The binder, an antibody Fv, covers a surface on the small subunit of a Bacteroidota nitrite reductase. That surface is mostly loops, with a few strand residues, and mixes acidic, basic and nonpolar side chains.

Target sequence: MQTTINSGEATRDVQSPAMKWLAACRVEDVPGDGGACVLLGGEQIAIFYFSRRDQWYATENRCPHKQQMVLSRGMTGSAGPDSEPKVACPFHKKTFSLRTGECLSGEDYRVRTYPVKVKNGKVYIGFPW

Starting binder: VH: QVQLQQSGPELVRPGASVKMSCKASGYTFTSYDIHWVKQRPGQALEWIGMIYVRYEFRTLNQKFRGKATLNVDKSSNTAYMQLSSLTSEDSAVYYCARFGLKKSYWGQGTTLTVSS VL: DIQMTQSPASLSASVGETVTITCRASENINDYLTWYQQKQGKSPQLLVYNAANLAEGVPSRFSGSGSGTQFSLKINSLQPEDFGGYFCQHYEPITTTFGGGTKLEVK

Here is the predicted structure of the unmutated complex.
């Protein structure tokens, strides 16, 4: 991907050569406005789709509060004053940003997030090399 | 309280290398990225790159490939940036930062002067 | 590969005036734009997150707006402490991009 977008300057994809893009699933495998879990590279990855904005997010499936593999089952939303796409862990309602992984409910927890690309009906997850 | 404490000012000669540090405290170091940013006097901020501490995954701005090297020492909660083959164009303030949604945390900056 | 174009690069205004600074993204970034203030010799301070939400402690004379590719920061009734640098930022999981900055100077 080497196309200049709008700036009049040449722009390039700044992604690291150490990034690997792995096909995780088809777009149809993730519920609209919900999540699914895949095993990818030995890791449980939660994938979320927000249908109104056509936006995709990926995190580790592990909730860091109690180390449970449950985030793909969490309640998602982007409503509220901050408009941040988020998921609430089903057990203790710890809420995490799907963009940054930060805990939005005030604690110093973070979930690992992963870049997502969708191409030709498939969902790809960017893994650190 | 989250803090990023950067190493002191550096005066170096052209062609040399310099290594500056960014010590993190007040949070779990391995859970967040550390970003590095350049700002020449009176100029815009330039993103240099980032390191995701847990896996030491790195992304660099193309402009800084071959110029900057990012590392961490997890045992001391410290991020490092090395700049090589210094020229006068590298004279700037360099910040480390941890970006977030509602808050971002910036170091105080390290001033680098490259002078004959 | 997203580029942020900020304008104007510099701006002179008097206390009490209202000013507007803009950022344009090269592609849709939804509302994921952050505004910072930077006083001379200081680290940047976050003013607005997700285009329109004021950070804690930021005076209500600041407001952000926009979505998609077009964003604005407005400062109503400028105060002496508002002069300085302003810039926008968009970041993604592995990259970040800054606007070119605006110097707001007293006339």
């Amino acid at each position: 991907m080497q196309t200049t977008i709008n700036s009049g300057e040449a722009t390039r994809d700044v992604q690291s050569p150490a990034m690997k893009w792995l096909a995780a699933c088809r777009v149809e495998d993730v519920p609209g406005d919900g999540g699914a879990c895949v095993l990818l590279g030995g890791e449980q990855i939660a994938i979320f789709y927000f249908s109104r904005r056509d936006q995709w997010y990926a995190t580790e499936n592990r909730c860091p509060h109690k180390q449970q593999m449950v985030l793909s089952r969490g309640m998602t939303g982007s409503a509220g004053p901050d408009s941040e796409p988020k998921v609430a862990c089903p057990f203790h309602k710890k809420t995490f940003s799907l963009r940054t992984g930060e805990c939005l409910s005030g604690e110093d927890y973070r979930v690992r997030t992963y870049p997502v690309k969708v191409k030709n009906g498939k969902v790809y997850i960017g893994f650190p090399w | 309280q989250v803090q990023l404490q950067q190493s002191g000012p550096e005066l170096v000669r052209p062609g040399a290398s310099v290594k500056m540090s960014c010590k993190a405290s007040g949070y779990t170091f391995t859970s967040y990225d550390i970003h590095w940013v350049k700002q020449r006097p009176g100029q815009a901020l330039e993103w240099i790159g980032m390191i995701y501490v847990r896996y030491e995954f790195r992304t660099l701005n193309q402009k800084f490939r071959g110029k900057a090297t990012l590392n961490v020492d997890k045992s001391s909660n410290t991020a490092y940036m090395q700049l090589s083959s210094l020229t006068s164009e590298d004279s700037a303030v360099y910040y480390c930062a941890r970006f977030g949604l509602k808050k971002s945390y910036w170091g105080q900056g390290t001033t680098l002067t490259v002078s004959s | 590969d997203i580029q942020m174009t900020q304008s104007p690069a510099s701006l002179s205004a008097s206390v009490g005036e209202t000013v507007t600074i803009t950022c344009r993204a090269s592609e849709n970034i939804n509302d994921y734009l952050t505004w910072y203030q930077q006083k001379q010799g200081k680290s940047p301070q976050l003013l607005v997150y997700n285009a329109a939400n004021l950070a804690e402690g930021v005076p209500s004379r600041f407001s952000g707006s926009g979505s998609g590719t077009q964003f604005s920061l407005k400062i109503n009734s400028l105060q002496p402490e508002d002069f300085g640098g302003y810039f926008c930022q968009h970041y993604e999981p592995i990259t970040t991009t800054f606007g070119g900055g605006t110097k707001l100077e007293v006339k």

Numbering runs sequentially along each chain. Binder residues are labelled heavy or light, and unlabelled residues belong to the target. All structures and changes in binding here are computed, not measured.

At the start, the heavy chain lies against D108, R110 and R112 and reaches E84 and E102 with CDR-H3. The light chain meets R53, D82 and R99, and both chains touch M19.

## Mutant 1: heavy D33S

Introducing heavy D33S sharply lowers predicted affinity. The CDR-H1 aspartate only grazes R110, and with serine the model cannot place the binder reliably. Charge attracts even without close contact, so losing an acid near this arginine may explain the drop. The starting design remains the running best.

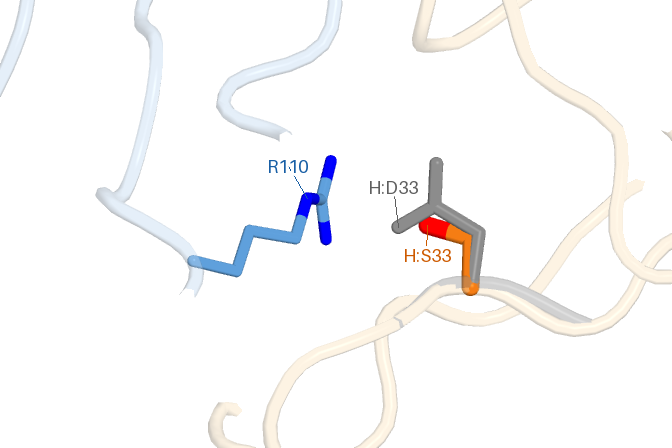
Heavy D33S near R110, laid onto the earlier pose, with the old side chain gray, the new one orange and target residues blue. Dashes in these pictures mark polar contacts in a single prediction; the description keeps to bonds found in a majority of the models.

## Mutant 2: heavy V53A

With heavy V53A, the binder is likely much tighter than the running best. Neither side chain at this CDR-H2 position holds a contact with the target. The pose shifts, however: heavy Y32 gains a hydrogen bond to D108, and heavy Y55 leaves R112. The effect appears indirect, perhaps because a smaller residue lets the loops settle differently. The mutation is kept.

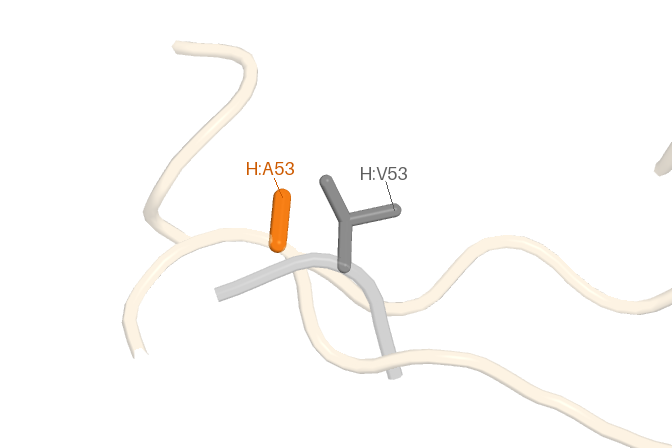
Heavy V53A, with no target residue close enough to draw.

## Mutant 3: heavy Y55S, light I94M

Heavy Y55S with light I94M is predicted to outperform the running best. Heavy position 55 has no lasting contact before or after. In CDR-L3, isoleucine touches M19 and P115, while methionine also reaches R112, Y114 and P128. Its longer, flexible side chain plausibly fits this largely nonpolar patch better, though neither mutation is tested alone. Both are carried forward.

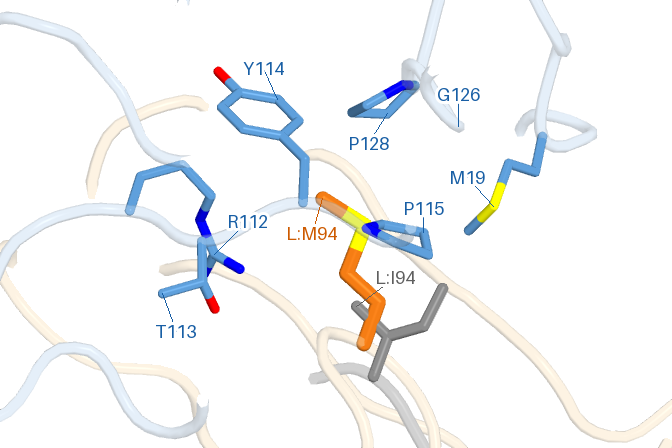
Light I94M among M19, R112, Y114, P115 and P128.

## Mutant 4: heavy E56G, light E92Q

For heavy E56G with light E92Q, the model expects binding to hold. Neither position, in CDR-H2 and CDR-L3 respectively, engages the target in either form, which may be why these acids are dispensable. Heavy F57 loses its packing against R112 without evident cost. The running best stays.

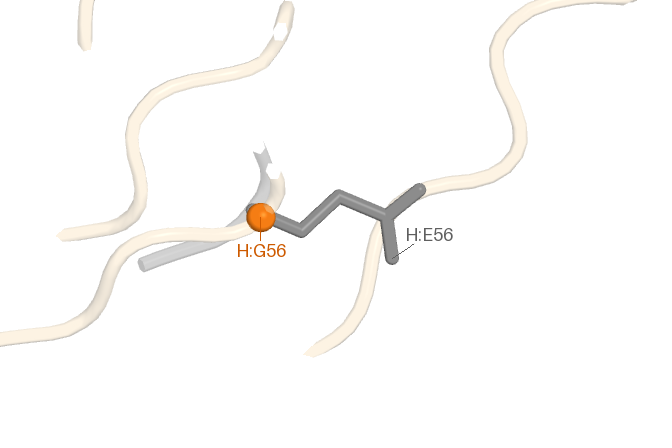
Heavy E56G, with no target residue within drawing range.

## Mutant 5: light Y49D, light N53T

Light Y49D with light N53T is predicted to weaken binding greatly. The framework tyrosine lies against D82 and hydrogen-bonds to it; aspartate does neither and may be repelled. Light position 53, in CDR-L2, only brushes the target either way. As the pose shifts, light D31 and light Y32 lose their bonds to R53. The pair is discarded.

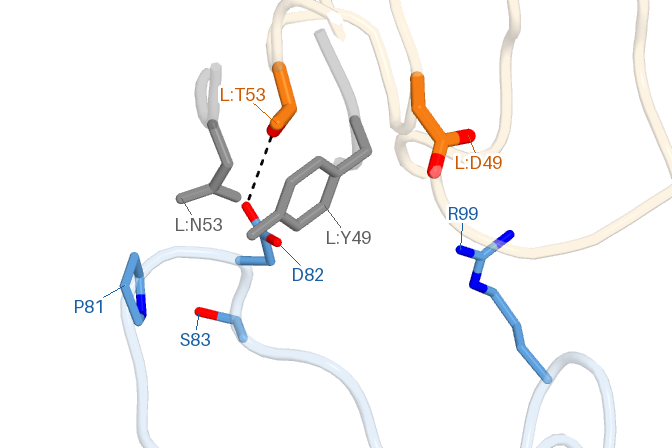
Light Y49D and light N53T with P81, D82, S83 and R99.

## Mutant 6: heavy E56G, light T95S

Introducing heavy E56G and light T95S leaves predicted affinity about the same. Like heavy position 56, light position 95 in CDR-L3 makes no steady contact before or after. The salt bridge from light D31 to R53 disappears, suggesting that it is not essential. Neither mutation is kept.

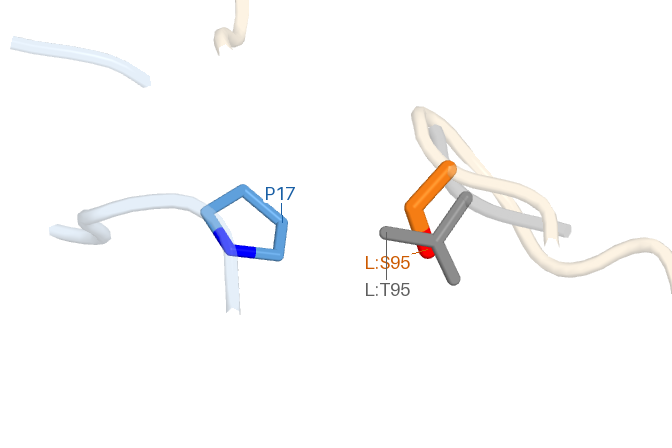
Light T95S near P17.

## Mutant 7: light N30D, light Y91Q

With light N30D and light Y91Q, the binder is likely tighter than the running best. In CDR-L1, aspartate trades the asparagine's hydrogen bond to Q55 for a salt bridge with R53. In CDR-L3, glutamine largely gives up the tyrosine's packing on T100.

The pose shifts, so that light D31 pairs with R99 and the light P93 backbone bonds to R112, while light Y32 lets go of R53, Y57 and P85. Matching two acids to two arginines may outweigh those losses, although either mutation could drive the gain. Both are carried forward.

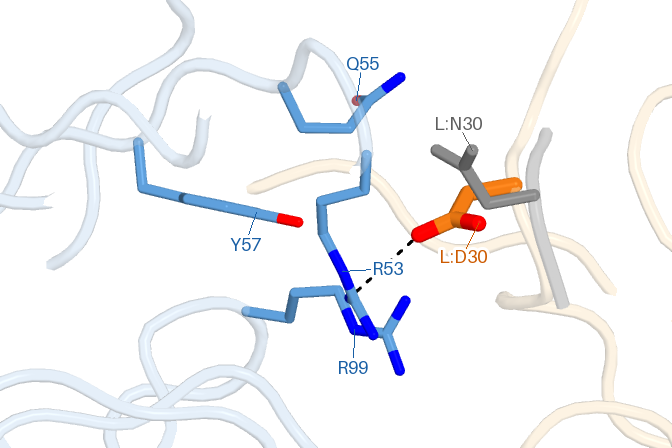
Light N30D with R53, Q55, Y57 and R99.

## Mutant 8: light P93Y

Light P93Y is predicted to fall far short of the running best. Both residues rest against T113, Y114 and P115, but tyrosine replaces the backbone hydrogen bond to R112 with a bond to the T113 backbone. The binder moves, separating heavy T28 from D108 and light Y49 from D82. Compact, rigid proline probably holds CDR-L3 in a shape that suits the whole interface, and it stays.

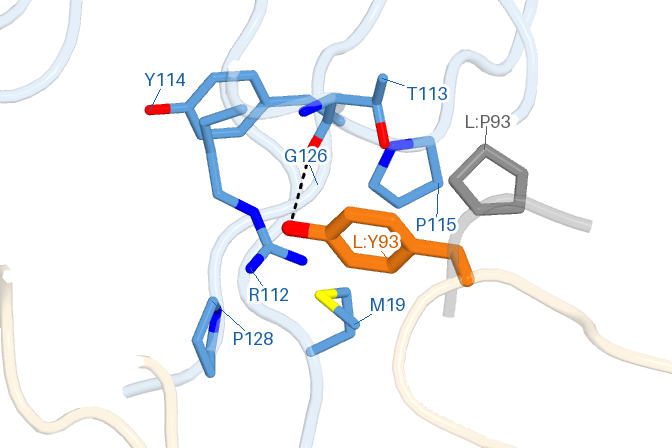
Light P93Y beside R112, T113, Y114 and P115.

## Mutant 9: heavy K102R, light D30E

For heavy K102R with light D30E, the model expects little change in binding. Where the CDR-H3 lysine skims D82, arginine forms a salt bridge and also bonds to the L104 backbone. The longer glutamate keeps R53 and adds R99, Q55 and Y57. The contacts do not explain why these additions bring no gain, and the running best stays.

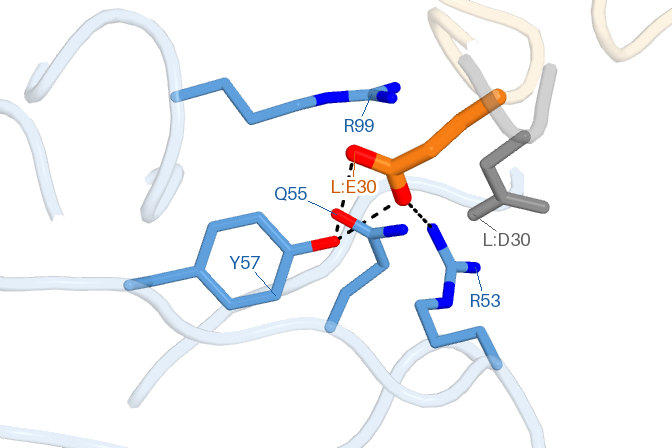
Light D30E with R53, Q55, Y57 and R99.

## Mutant 10: heavy R98T, heavy L101A

Heavy R98T with heavy L101A is predicted to weaken binding severely. At heavy position 98, a glancing contact with E102 becomes one with R110. Alanine keeps the backbone hydrogen bond to E102 but loses the leucine's packing on E84. The pose shifts, and heavy S31 and heavy D33 lose their bonds to R110. Either CDR-H3 change could be responsible, and both are dropped.

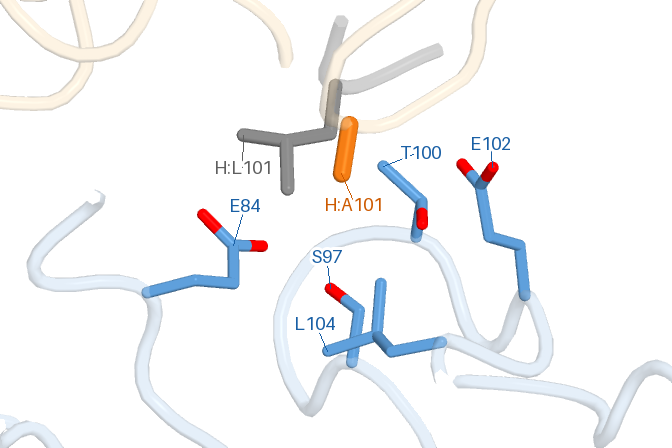
Heavy L101A with E84, T100, E102 and L104.

## Mutant 11: heavy Y27R, heavy T28N

Introducing heavy Y27R and heavy T28N into CDR-H1 lowers predicted affinity. Arginine, like tyrosine, stays at the fringe of D108 and forms no salt bridge. Threonine bonds to D108 through both backbone and side chain, whereas asparagine bonds only to that residue's backbone. This poorer fit may outweigh new contacts elsewhere with R12 and P128. Neither mutation is kept.

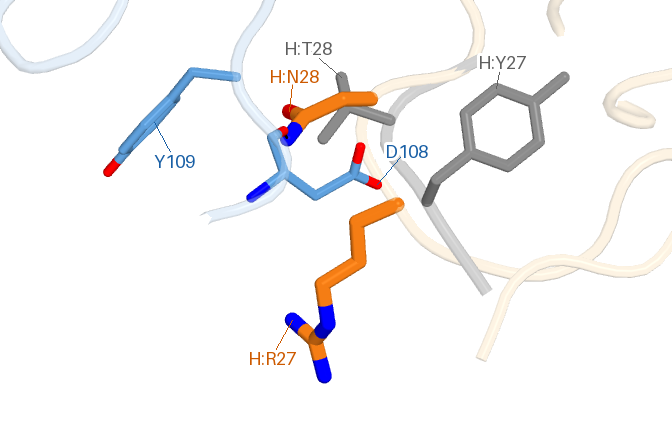
Heavy Y27R and heavy T28N near D108 and Y109, with the old binder laid onto the new pose.

## Mutant 12: heavy L101I, light D30N

With heavy L101I and light D30N, the binder is likely looser than the running best. Isoleucine retains the leucine's contacts and adds packing on T100 and E102. Asparagine returns to Q55, giving up R53, while light D31 loses R99 and the light chain's hold on D82 loosens. This fits a preference for an acid at light position 30, though isoleucine may contribute. The pair is discarded.

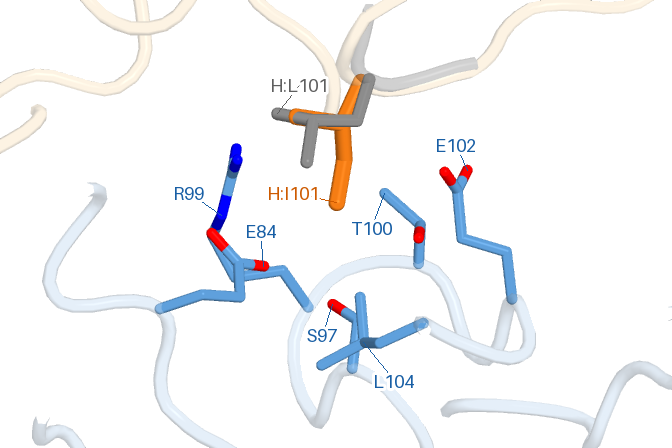
Heavy L101I near E84, T100 and E102, with the old binder laid onto the new pose.

## Mutant 13: heavy L101M, light N53F

Heavy L101M with light N53F is predicted to perform like the running best. Methionine preserves the E84 and E102 contacts and reaches L104, and phenylalanine settles against P81 and D82, which asparagine hardly meets. The pose shifts, and light D30 trades R53 for Q55, so gains and losses may cancel. The running best stays.

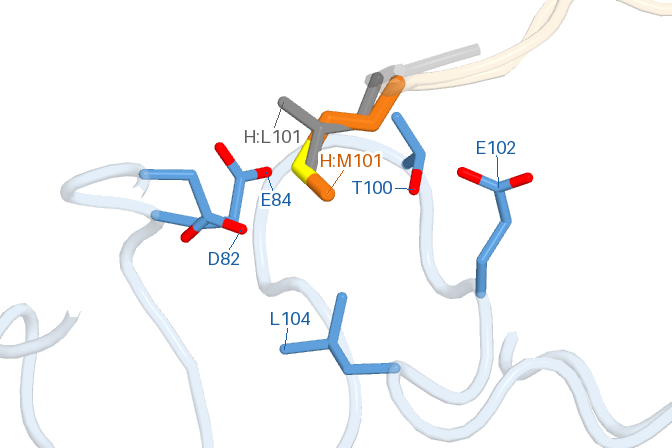
Heavy L101M with E84, E102 and L104.

## Mutant 14: heavy L101Y, light M94H

For heavy L101Y with light M94H, the model expects binding to fall steeply. No reliable pose emerges, so the new contacts are unknown. Tyrosine may be too bulky beside E84, or histidine too polar and stiff for the patch around M19. Both are dropped.

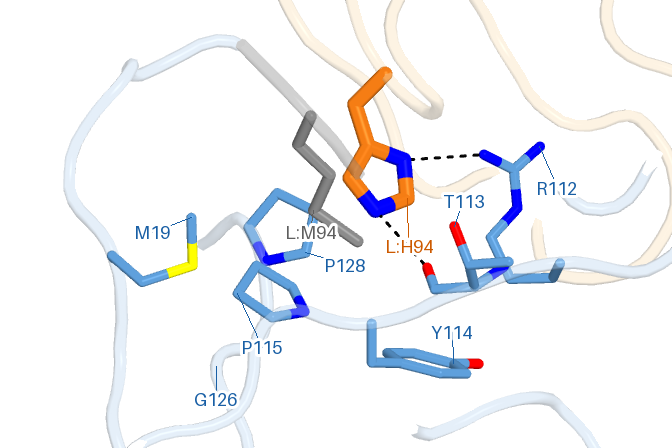
Light M94H with M19, Y114, P115 and P128.

## Mutant 15: heavy F57L

Heavy F57L is predicted to leave binding about unchanged. Leucine keeps this CDR-H2 position against P128 but loses R112, which light M94 now touches instead. An aromatic ring seems unnecessary here. With no gain, phenylalanine stays.

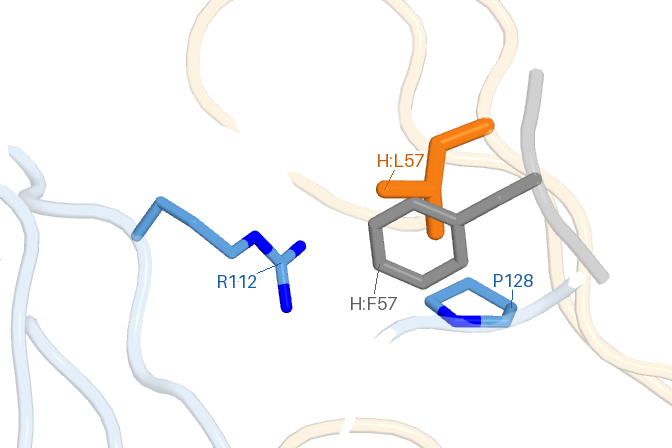
Heavy F57L with R112 and P128.

## Mutant 16: heavy S31D, heavy L101A

Introducing heavy S31D and heavy L101A greatly lowers predicted affinity. The CDR-H1 aspartate keeps the backbone bond to R110 and adds a salt bridge with R62. Alanine still bonds to E102 but touches T100 instead of E84. Elsewhere, heavy T28 loses D108 and heavy R54 loses E60. Both mutants carrying this alanine fare badly, which implicates it without isolating it. The pair is discarded.

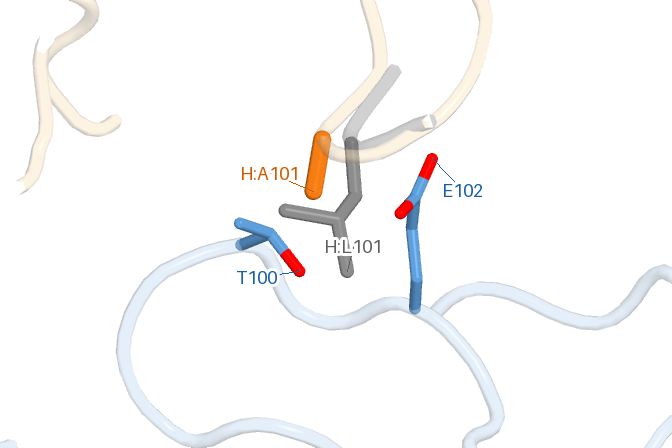
Heavy L101A near T100 and E102, with the old binder laid onto the new pose.

## The final design

The best design is mutant 7, carrying heavy V53A and Y55S and light N30D, Y91Q and I94M. It is predicted to bind far better than the start, with a confidently modelled interface.

Final binder: VH: QVQLQQSGPELVRPGASVKMSCKASGYTFTSYDIHWVKQRPGQALEWIGMIYARSEFRTLNQKFRGKATLNVDKSSNTAYMQLSSLTSEDSAVYYCARFGLKKSYWGQGTTLTVSS VL: DIQMTQSPASLSASVGETVTITCRASENIDDYLTWYQQKQGKSPQLLVYNAANLAEGVPSRFSGSGSGTQFSLKINSLQPEDFGGYFCQHQEPMTTTFGGGTKLEVK

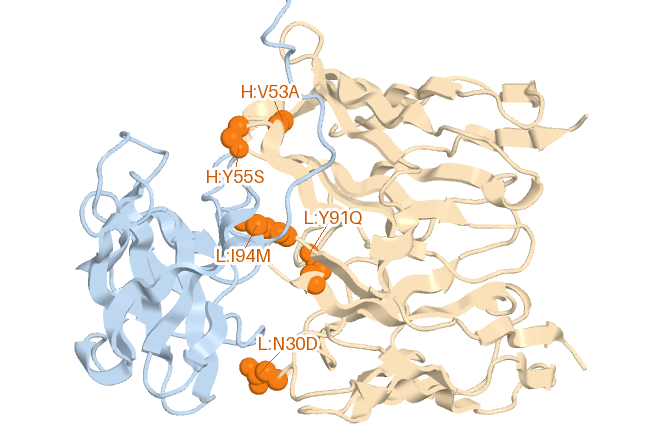
The final complex, with the target pale blue, the binder pale orange and side chains that differ from the start as orange spheres.

## What this target wants

The predictions favor acids facing the target's arginines: heavy D33 at R110 and R112, and light D30 and D31 at R53 and R99, with glutamate apparently acceptable at light position 30. They also favor a small residue at heavy position 53, proline at light position 93 and, less certainly because the mutations come paired, threonine at heavy position 28 to bond with D108.

For packing, the evidence, again mostly from pairs, points to methionine at light position 94, leucine or methionine at heavy position 101, and tyrosine at light position 49. Phenylalanine or leucine serves at heavy position 57.

The predictions argue against removing the charge of heavy D33, replacing light P93 with a bulky ring, placing an acid opposite D82, or making heavy position 101 very small or very large. Extra salt bridges do not reliably improve predicted binding, so each needs weighing against the contacts lost elsewhere.